# Side-chain changes in a nanobody against HicA

The starting design was a 119-residue nanobody (VHH) directed at the HicA protein from Micromonosporaceae.

Target sequence: MEIGEAMQLIAEEAERQGFLVRQTRSSMWHFRKGNDNWLVSPKDAGDVLEVLRVLISAGLDWSLHKEG

Starting nanobody: QVQLVESGGGLVQAGGSLRLSCAASGSLTGIRGRGWYRQAPGKQRELVAAISSGGTIDYADSVKGRFTISRDNAKNTVYLQMNSLKPGDTAVYYCNLERRLRNIQIIYWGQGTQVTVSS

Predicted complex (target, then binder):
Amino acid sequence: MEIGEAMQLIAEEAERQGFLVRQTRSSMWHFRKGNDNWLVSPKDAGDVLEVLRVLISAGLDWSLHKEG
Amino acid sequence: QVQLVESGGGLVQAGGSLRLSCAASGSLTGIRGRGWYRQAPGKQRELVAAISSGGTIDYADSVKGRFTISRDNAKNTVYLQMNSLKPGDTAVYYCNLERRLRNIQIIYWGQGTQVTVSS
Repeated sequence: MEIGEAMQLIAEEAERQGFLVRQTRSSMWHFRKGNDNWLVSPKDAGDVLEVLRVLISAGLDWSLHKEG
Repeated sequence: QVQLVESGGGLVQAGGSLRLSCAASGSLTGIRGRGWYRQAPGKQRELVAAISSGGTIDYADSVKGRFTISRDNAKNTVYLQMNSLKPGDTAVYYCNLERRLRNIQIIYWGQGTQVTVSS
């Protein structure tokens, strides 16, 4: 899966769950919930996983996408 | 996650002093900087003072010589000493904390504390 495709999935799910999300450039996203802001520019899959981890710690429920 | 709790705001007469505190707790790795911002009604939030992890300090021109940012790393707390307060300093003051993890910049904000300077 391309980084952009993975980030779009995360962004859409975060928006469904009440995050404000804006893609500011082709490779940069801004997430917001309450007083917290995440400005992210993932360059590889590890960065995408870190984005997911910090959003989950902020309340994102990713359980429907975690099959293991 | 990181939580920031501001305290020390209030009502003070012009010429007076206040000391703001911002205690941080939670995941405190990767800190790149801490800062104070303020927002008056009808205005955009503006930088007041910032201190980088390396100790570099930056002040807004309007507060230089009157305000001092400092930090206590053992308490994970930053302070803003505000002297010679003017009515124009009236605003909600917010602290922030910047973390960087890999290519992820995370900016956390406190809830804000009101500072009101009466003439």

The design sat on the target mainly through CDR3 (numbering is sequential along each chain). The backbone of nanobody residues 103, 105, 107 and 109 hydrogen-bonded to that of target Ser41, Leu39, Asn37 and Asn35, running along a target strand. Nanobody Arg102 reached an acidic patch, while Ile104 and Ile106 lay against largely hydrophobic strand and helix residues.

All structures and binding changes were computed, and none was measured in the laboratory. Each variant was built on and compared with the reference, the best design at that point.

## Arg102Phe

Arg102Phe sharply decreased predicted affinity. The CDR3 arginine had formed salt bridges with target Asp44 and Asp47 and rested against Gly46 and Glu50. With phenylalanine, the nanobody could not be placed reliably, probably because an uncharged ring cannot pair with these carboxylates.

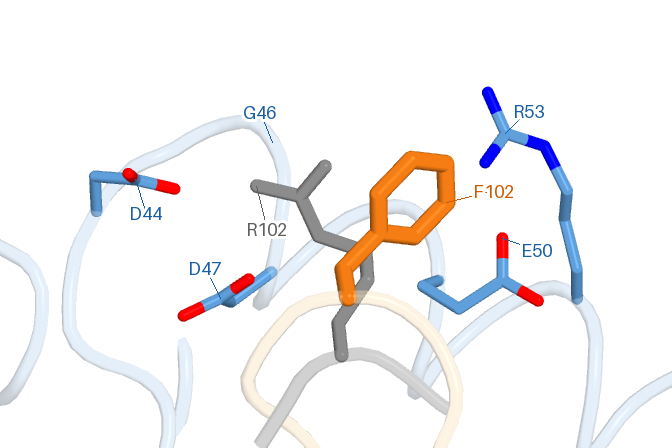
Arg102Phe near target Asp44, Asp47 and Glu50, with the old side chain gray, the new one orange and target residues blue. Here and below, any dashes link polar atoms that lie close in one sampled model; the discussion ignores those that don't recur across predictions.

## Tyr108Trp

The Tyr108Trp variant was expected to be a weaker binder. The tyrosine, at the end of CDR3, had lain against target Asp36. The variant's placement was uncertain, so poor accommodation of the larger ring is only a possible explanation.

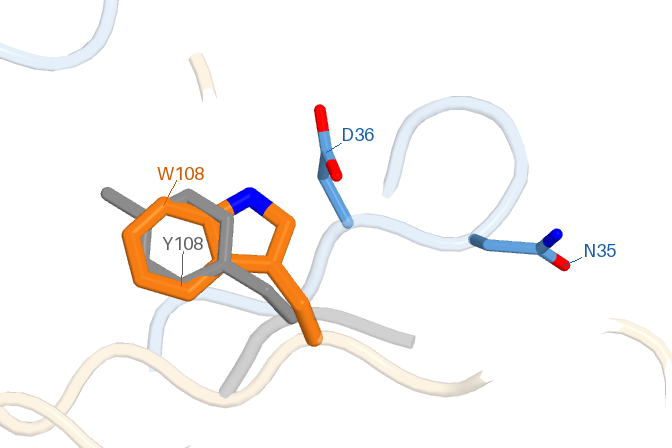
Tyr108Trp beside target Asn35 and Asp36.

## Gln105Trp

Gln105Trp was predicted to be harmful. The glutamine had bonded to target Leu39 through its backbone, which tryptophan could in principle also do. No dependable complex emerged, however, and the contacts did not explain the loss.

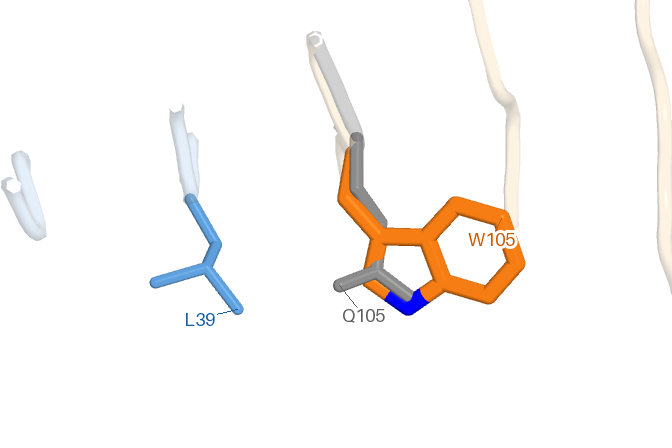
Gln105Trp beside target Leu39.

## Gln105Glu and Tyr108His

Together, Gln105Glu and Tyr108His increased predicted affinity, and this variant became the reference. Glu105 kept the backbone bond to target Leu39. His108 hydrogen-bonded to target Asp36, where tyrosine had only packed, and nanobody Ile104 gained contact with target Trp38. Histidine can donate a hydrogen bond to a carboxylate, but this variant could not separate the two changes.

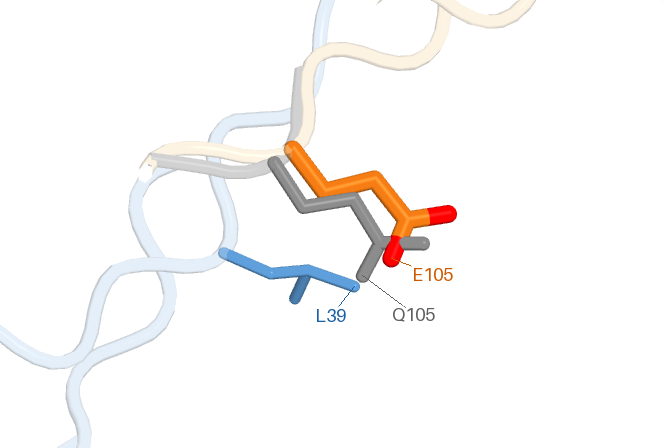
Gln105Glu beside target Leu39.

## Asn103Glu

Asn103Glu left predicted affinity essentially unchanged and was not kept. Glutamate preserved the backbone bond to target Ser41 and the packing against Asp47, lost asparagine's hydrogen bond to Asp47, and touched Lys43. That hydrogen bond therefore appeared dispensable, or was offset by the nearby lysine.

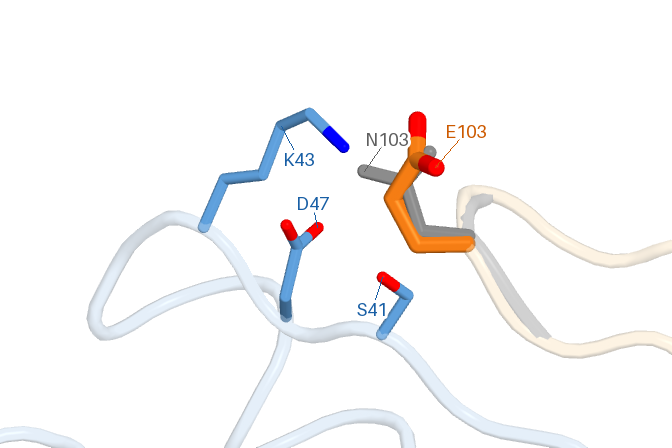
Asn103Glu among target Ser41, Lys43 and Asp47.

## Arg102Asn

Predicted affinity decreased with Arg102Asn. The short, neutral asparagine made no lasting contact with the target, giving up the salt bridges to Asp44 and Asp47. Nanobody Gln1, Asn103 and Ile104 also lost contacts, with target Asp36, Asp47 and Trp38 respectively. Polarity alone seemed insufficient at this acidic patch.

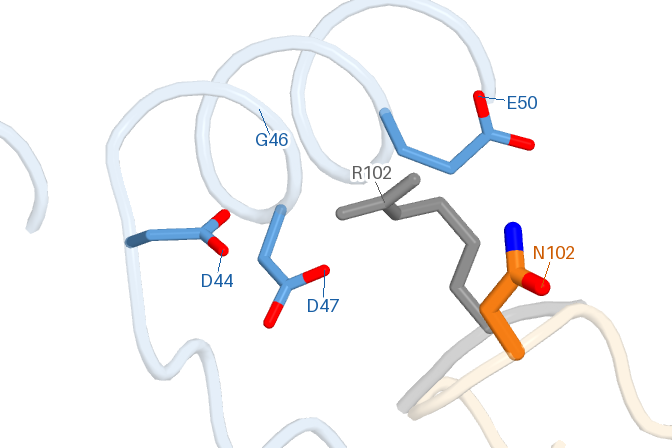
Arg102Asn near target Asp44, Gly46, Asp47 and Glu50.

## Arg102Lys and Ile104Phe

The variant combining Arg102Lys and Ile104Phe was expected to be a much weaker binder. Its position on the target was unresolved. Lysine retained the charge but lacked arginine's broad hydrogen-bonding group, while phenylalanine added bulk where isoleucine had fitted among target Trp38, Val40, Glu50, Val51 and Val54. Either change, or both, could have been responsible.

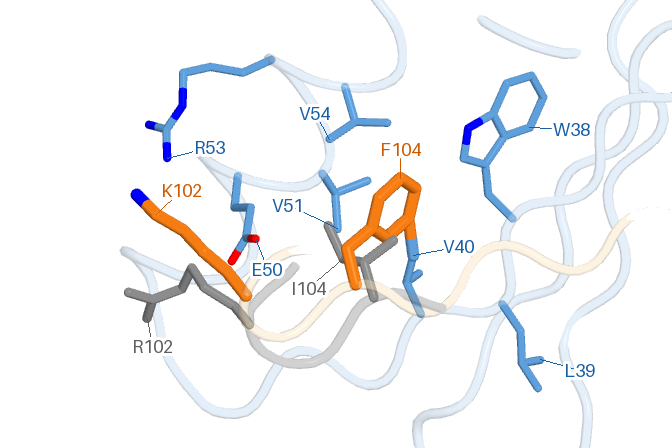
Arg102Lys and Ile104Phe with target Trp38, Val40, Glu50, Val51 and Val54.

## Asn103Phe

Asn103Phe was predicted to be helpful and was carried forward. Asparagine's hydrogen bonds to target Ser41 and Asp47 gave way to a ring lying across Ser41, Pro42, Asp47, Glu50 and Val51. Nanobody Ile107 gained a further hydrogen bond to target Asn37, although Arg102 lost its salt bridge to target Asp44 and some packing. Nonpolar contact at position 103 may have outweighed these losses.

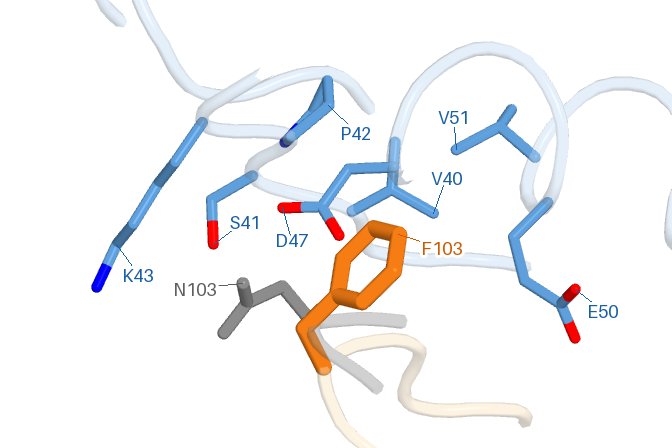
Asn103Phe among target Ser41, Pro42, Asp47, Glu50 and Val51.

## Phe103Ile

Phe103Ile increased predicted affinity again, giving a new reference. Of the ring's contacts, isoleucine kept only that with target Asp47. However, nanobody Arg102 gained a salt bridge to target Glu50, and Ile104 regained contact with target Trp38. The smaller hydrophobic side chain may have let its neighbors settle better, which would matter more than its own contact area.

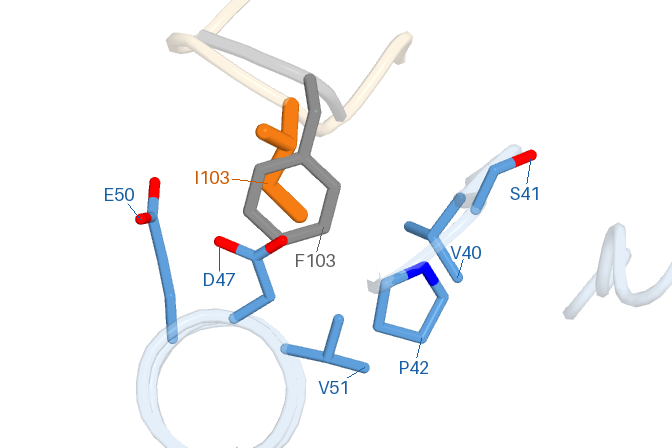
Phe103Ile with target Ser41, Pro42, Asp47, Glu50 and Val51.

## Ile106Leu

Ile106Leu made the nanobody an expected weaker binder. Both isomers rested against target Trp38, so the contacts offered no explanation. Isoleucine's β-branched side chain favors an extended backbone and may have better suited this strand-like part of CDR3.

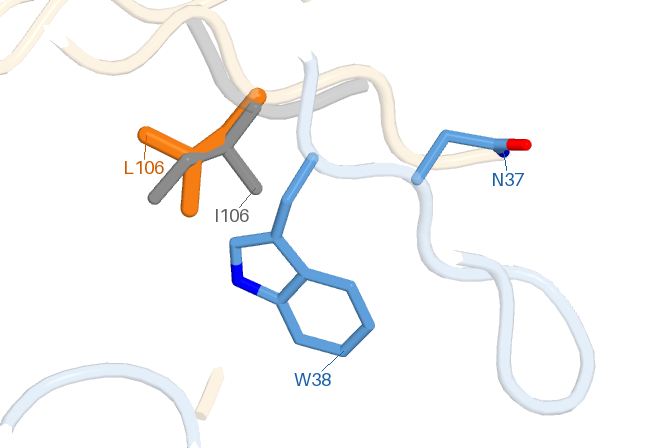
Ile106Leu beside target Asn37 and Trp38.

## Ile104Asp and Ile106Leu

Ile104Asp with Ile106Leu was predicted to be very harmful. No credible binding arrangement was found. Because Ile106Leu alone had cost less, the aspartate probably added to the damage. It would have put a negative charge beside target Glu50 and against the hydrophobic Trp38, Val40, Val51 and Val54.

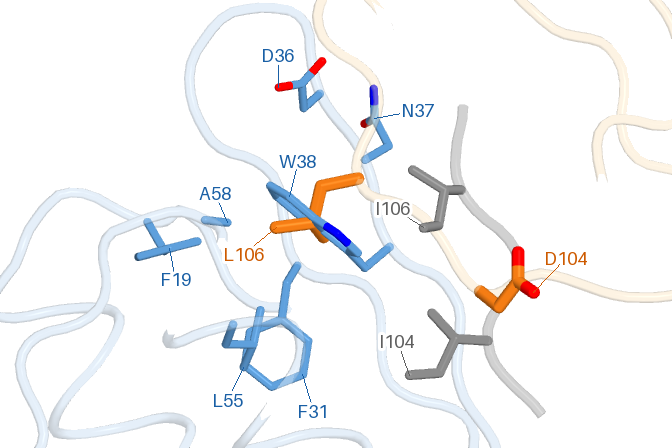
Ile104Asp and Ile106Leu laid onto the reference pose, with target Phe31, Trp38, Leu55 and Ala58.

## His108Tyr

Restoring the original residue with His108Tyr greatly decreased predicted affinity. The hydrogen bond to target Asp36 reverted to simple packing. Nanobody Ile104 lost target Trp38 and Ile107 lost its extra bond to target Asn37, although Ile103 gained a backbone bond to target Ser41. This isolated histidine's value in the current reference and suggested that it had contributed to the earlier paired gain.

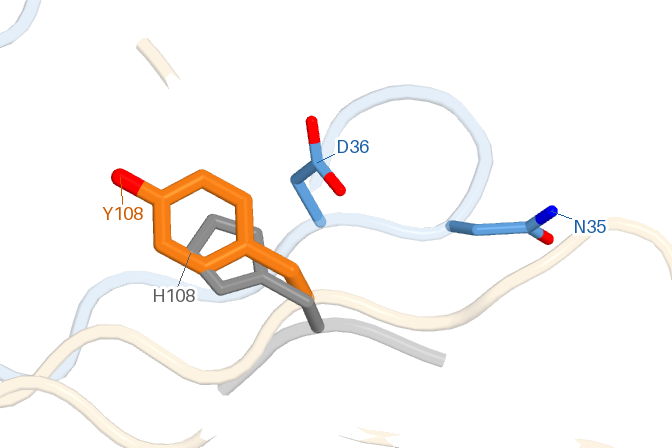
His108Tyr beside target Asn35 and Asp36.

## Arg102Glu

The charge reversal Arg102Glu was predicted to be harmful. The salt bridges to target Asp47 and Glu50 disappeared, and the glutamate found no stable partner, as would be expected for an acid facing other acids. New contact between nanobody Ile103 and target Val40 did not compensate.

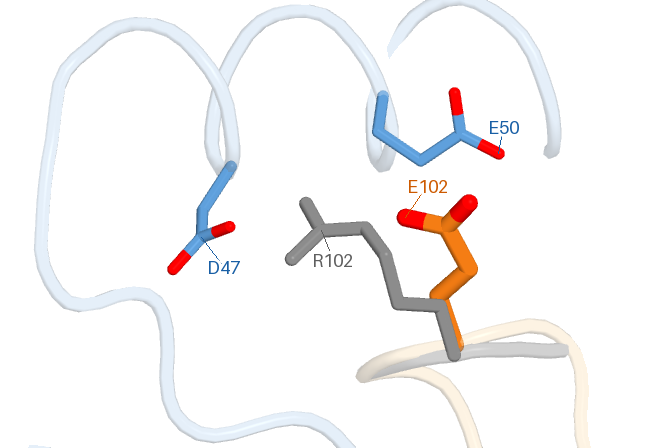
Arg102Glu near target Asp47 and Glu50.

## Leu101Ile

Leu101Ile was predicted to be harmless but brought no gain, and the reference stood. Leucine had only grazed target Glu50, and isoleucine brushed Glu50 and Arg53. Nanobody Arg102 and Ile103 added packing against target Glu50 and Val40, respectively. Position 101 appeared peripheral enough to accept either isomer.

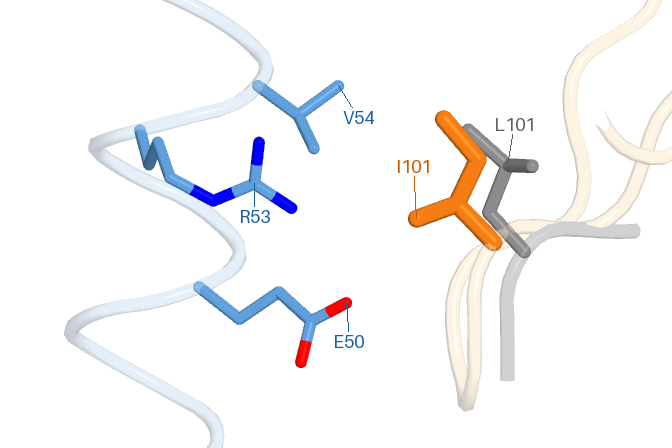
Leu101Ile near target Glu50, Arg53 and Val54.

## Ile103Pro and Glu105Ile

Predicted affinity fell steeply with Ile103Pro and Glu105Ile. Pro103 made a backbone bond to target Ser41 and contacted Pro42, Asp47 and Glu50, while Ile105 kept glutamate's contacts with target Leu39. Yet nanobody Arg102 lost its salt bridges, and Ile107 its extra bond to target Asn37. The rigid proline may have misdirected the adjacent arginine, although neither change was tested alone.

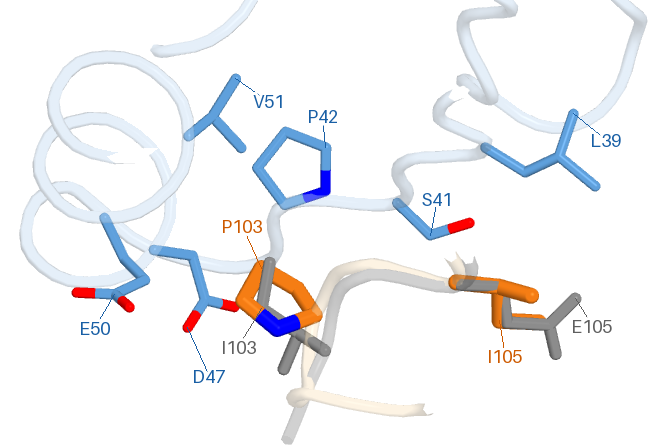
Ile103Pro and Glu105Ile with target Leu39, Ser41, Pro42, Asp47 and Glu50.

## Ile107Pro

Ile107Pro produced a much weaker predicted binder. Isoleucine's backbone had hydrogen-bonded to target Asn37, whereas proline, which has no backbone NH, merely lay against Asn37 and Leu39. Nanobody His108 and Trp109 also lost their bonds to target Asp36 and Asn35, and Ile104 lost target Val51. The pairing with the target strand appeared to have opened at this end.

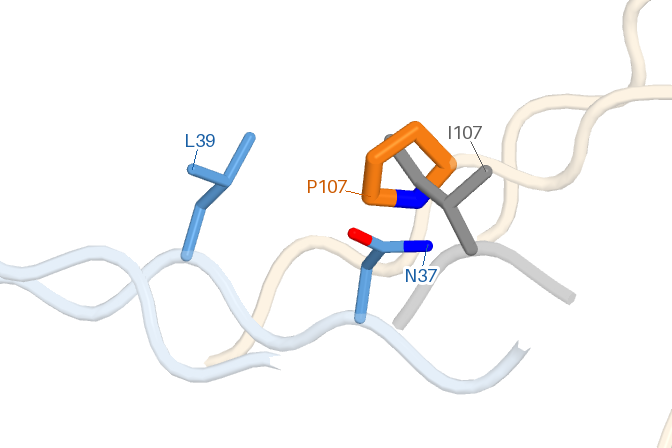
Ile107Pro beside target Asn37 and Leu39.

## Ile104Pro

Ile104Pro caused a large decrease in predicted affinity. The variant had no well-defined position on the target. Proline probably could not reproduce isoleucine's reach between the target's strand (Trp38, Val40) and helix (Glu50, Val51, Val54), and it may also have bent the extended CDR3 backbone.

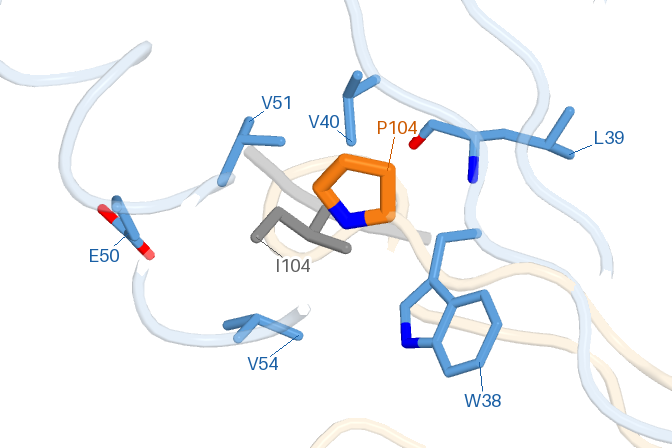
Ile104Pro laid onto the reference pose, with target Trp38, Val40, Glu50, Val51 and Val54.

## Final design and target preferences

The best design was the reference established by Phe103Ile. It differed from the start by Asn103Ile, Gln105Glu and Tyr108His, had a confidently modelled interface, and was expected to be a much stronger binder.

Final nanobody: QVQLVESGGGLVQAGGSLRLSCAASGSLTGIRGRGWYRQAPGKQRELVAAISSGGTIDYADSVKGRFTISRDNAKNTVYLQMNSLKPGDTAVYYCNLERRLRIIEIIHWGQGTQVTVSS

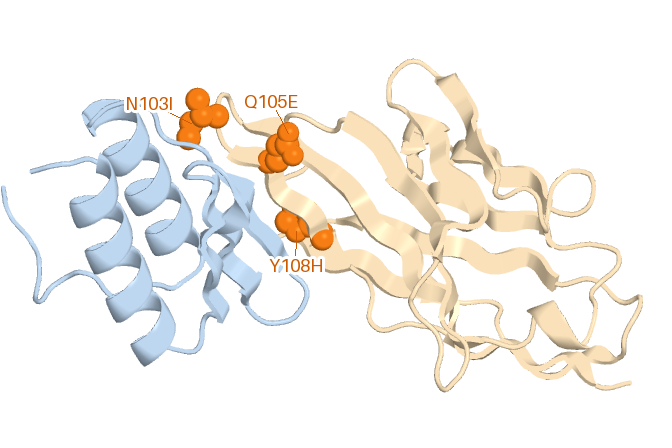
The final complex, with the target pale blue, the nanobody pale orange and the side chains that differ from the start as orange spheres.

The predictions favored an extended CDR3 whose backbone at positions 105, 107 and 109 paired with target Leu39, Asn37 and Asn35. On that frame, they favored arginine at 102 for target Asp47 and Glu50, isoleucine at 104 for the hydrophobic surface between strand and helix, isoleucine at 106 against target Trp38, and histidine at 108 to hydrogen-bond with target Asp36. Position 103 did best with a compact hydrophobic side chain. Glutamate was accepted at 105, though its own contribution was never isolated, and 101 tolerated leucine or isoleucine.

The predictions argued against neutral or acidic replacements at 102, tryptophan at 105, leucine at 106, rings larger than histidine at 108, and proline at 104 or 107. Lysine at 102, proline at 103, phenylalanine or aspartate at 104 and isoleucine at 105 fared poorly only in combinations, so their individual effects were less certain.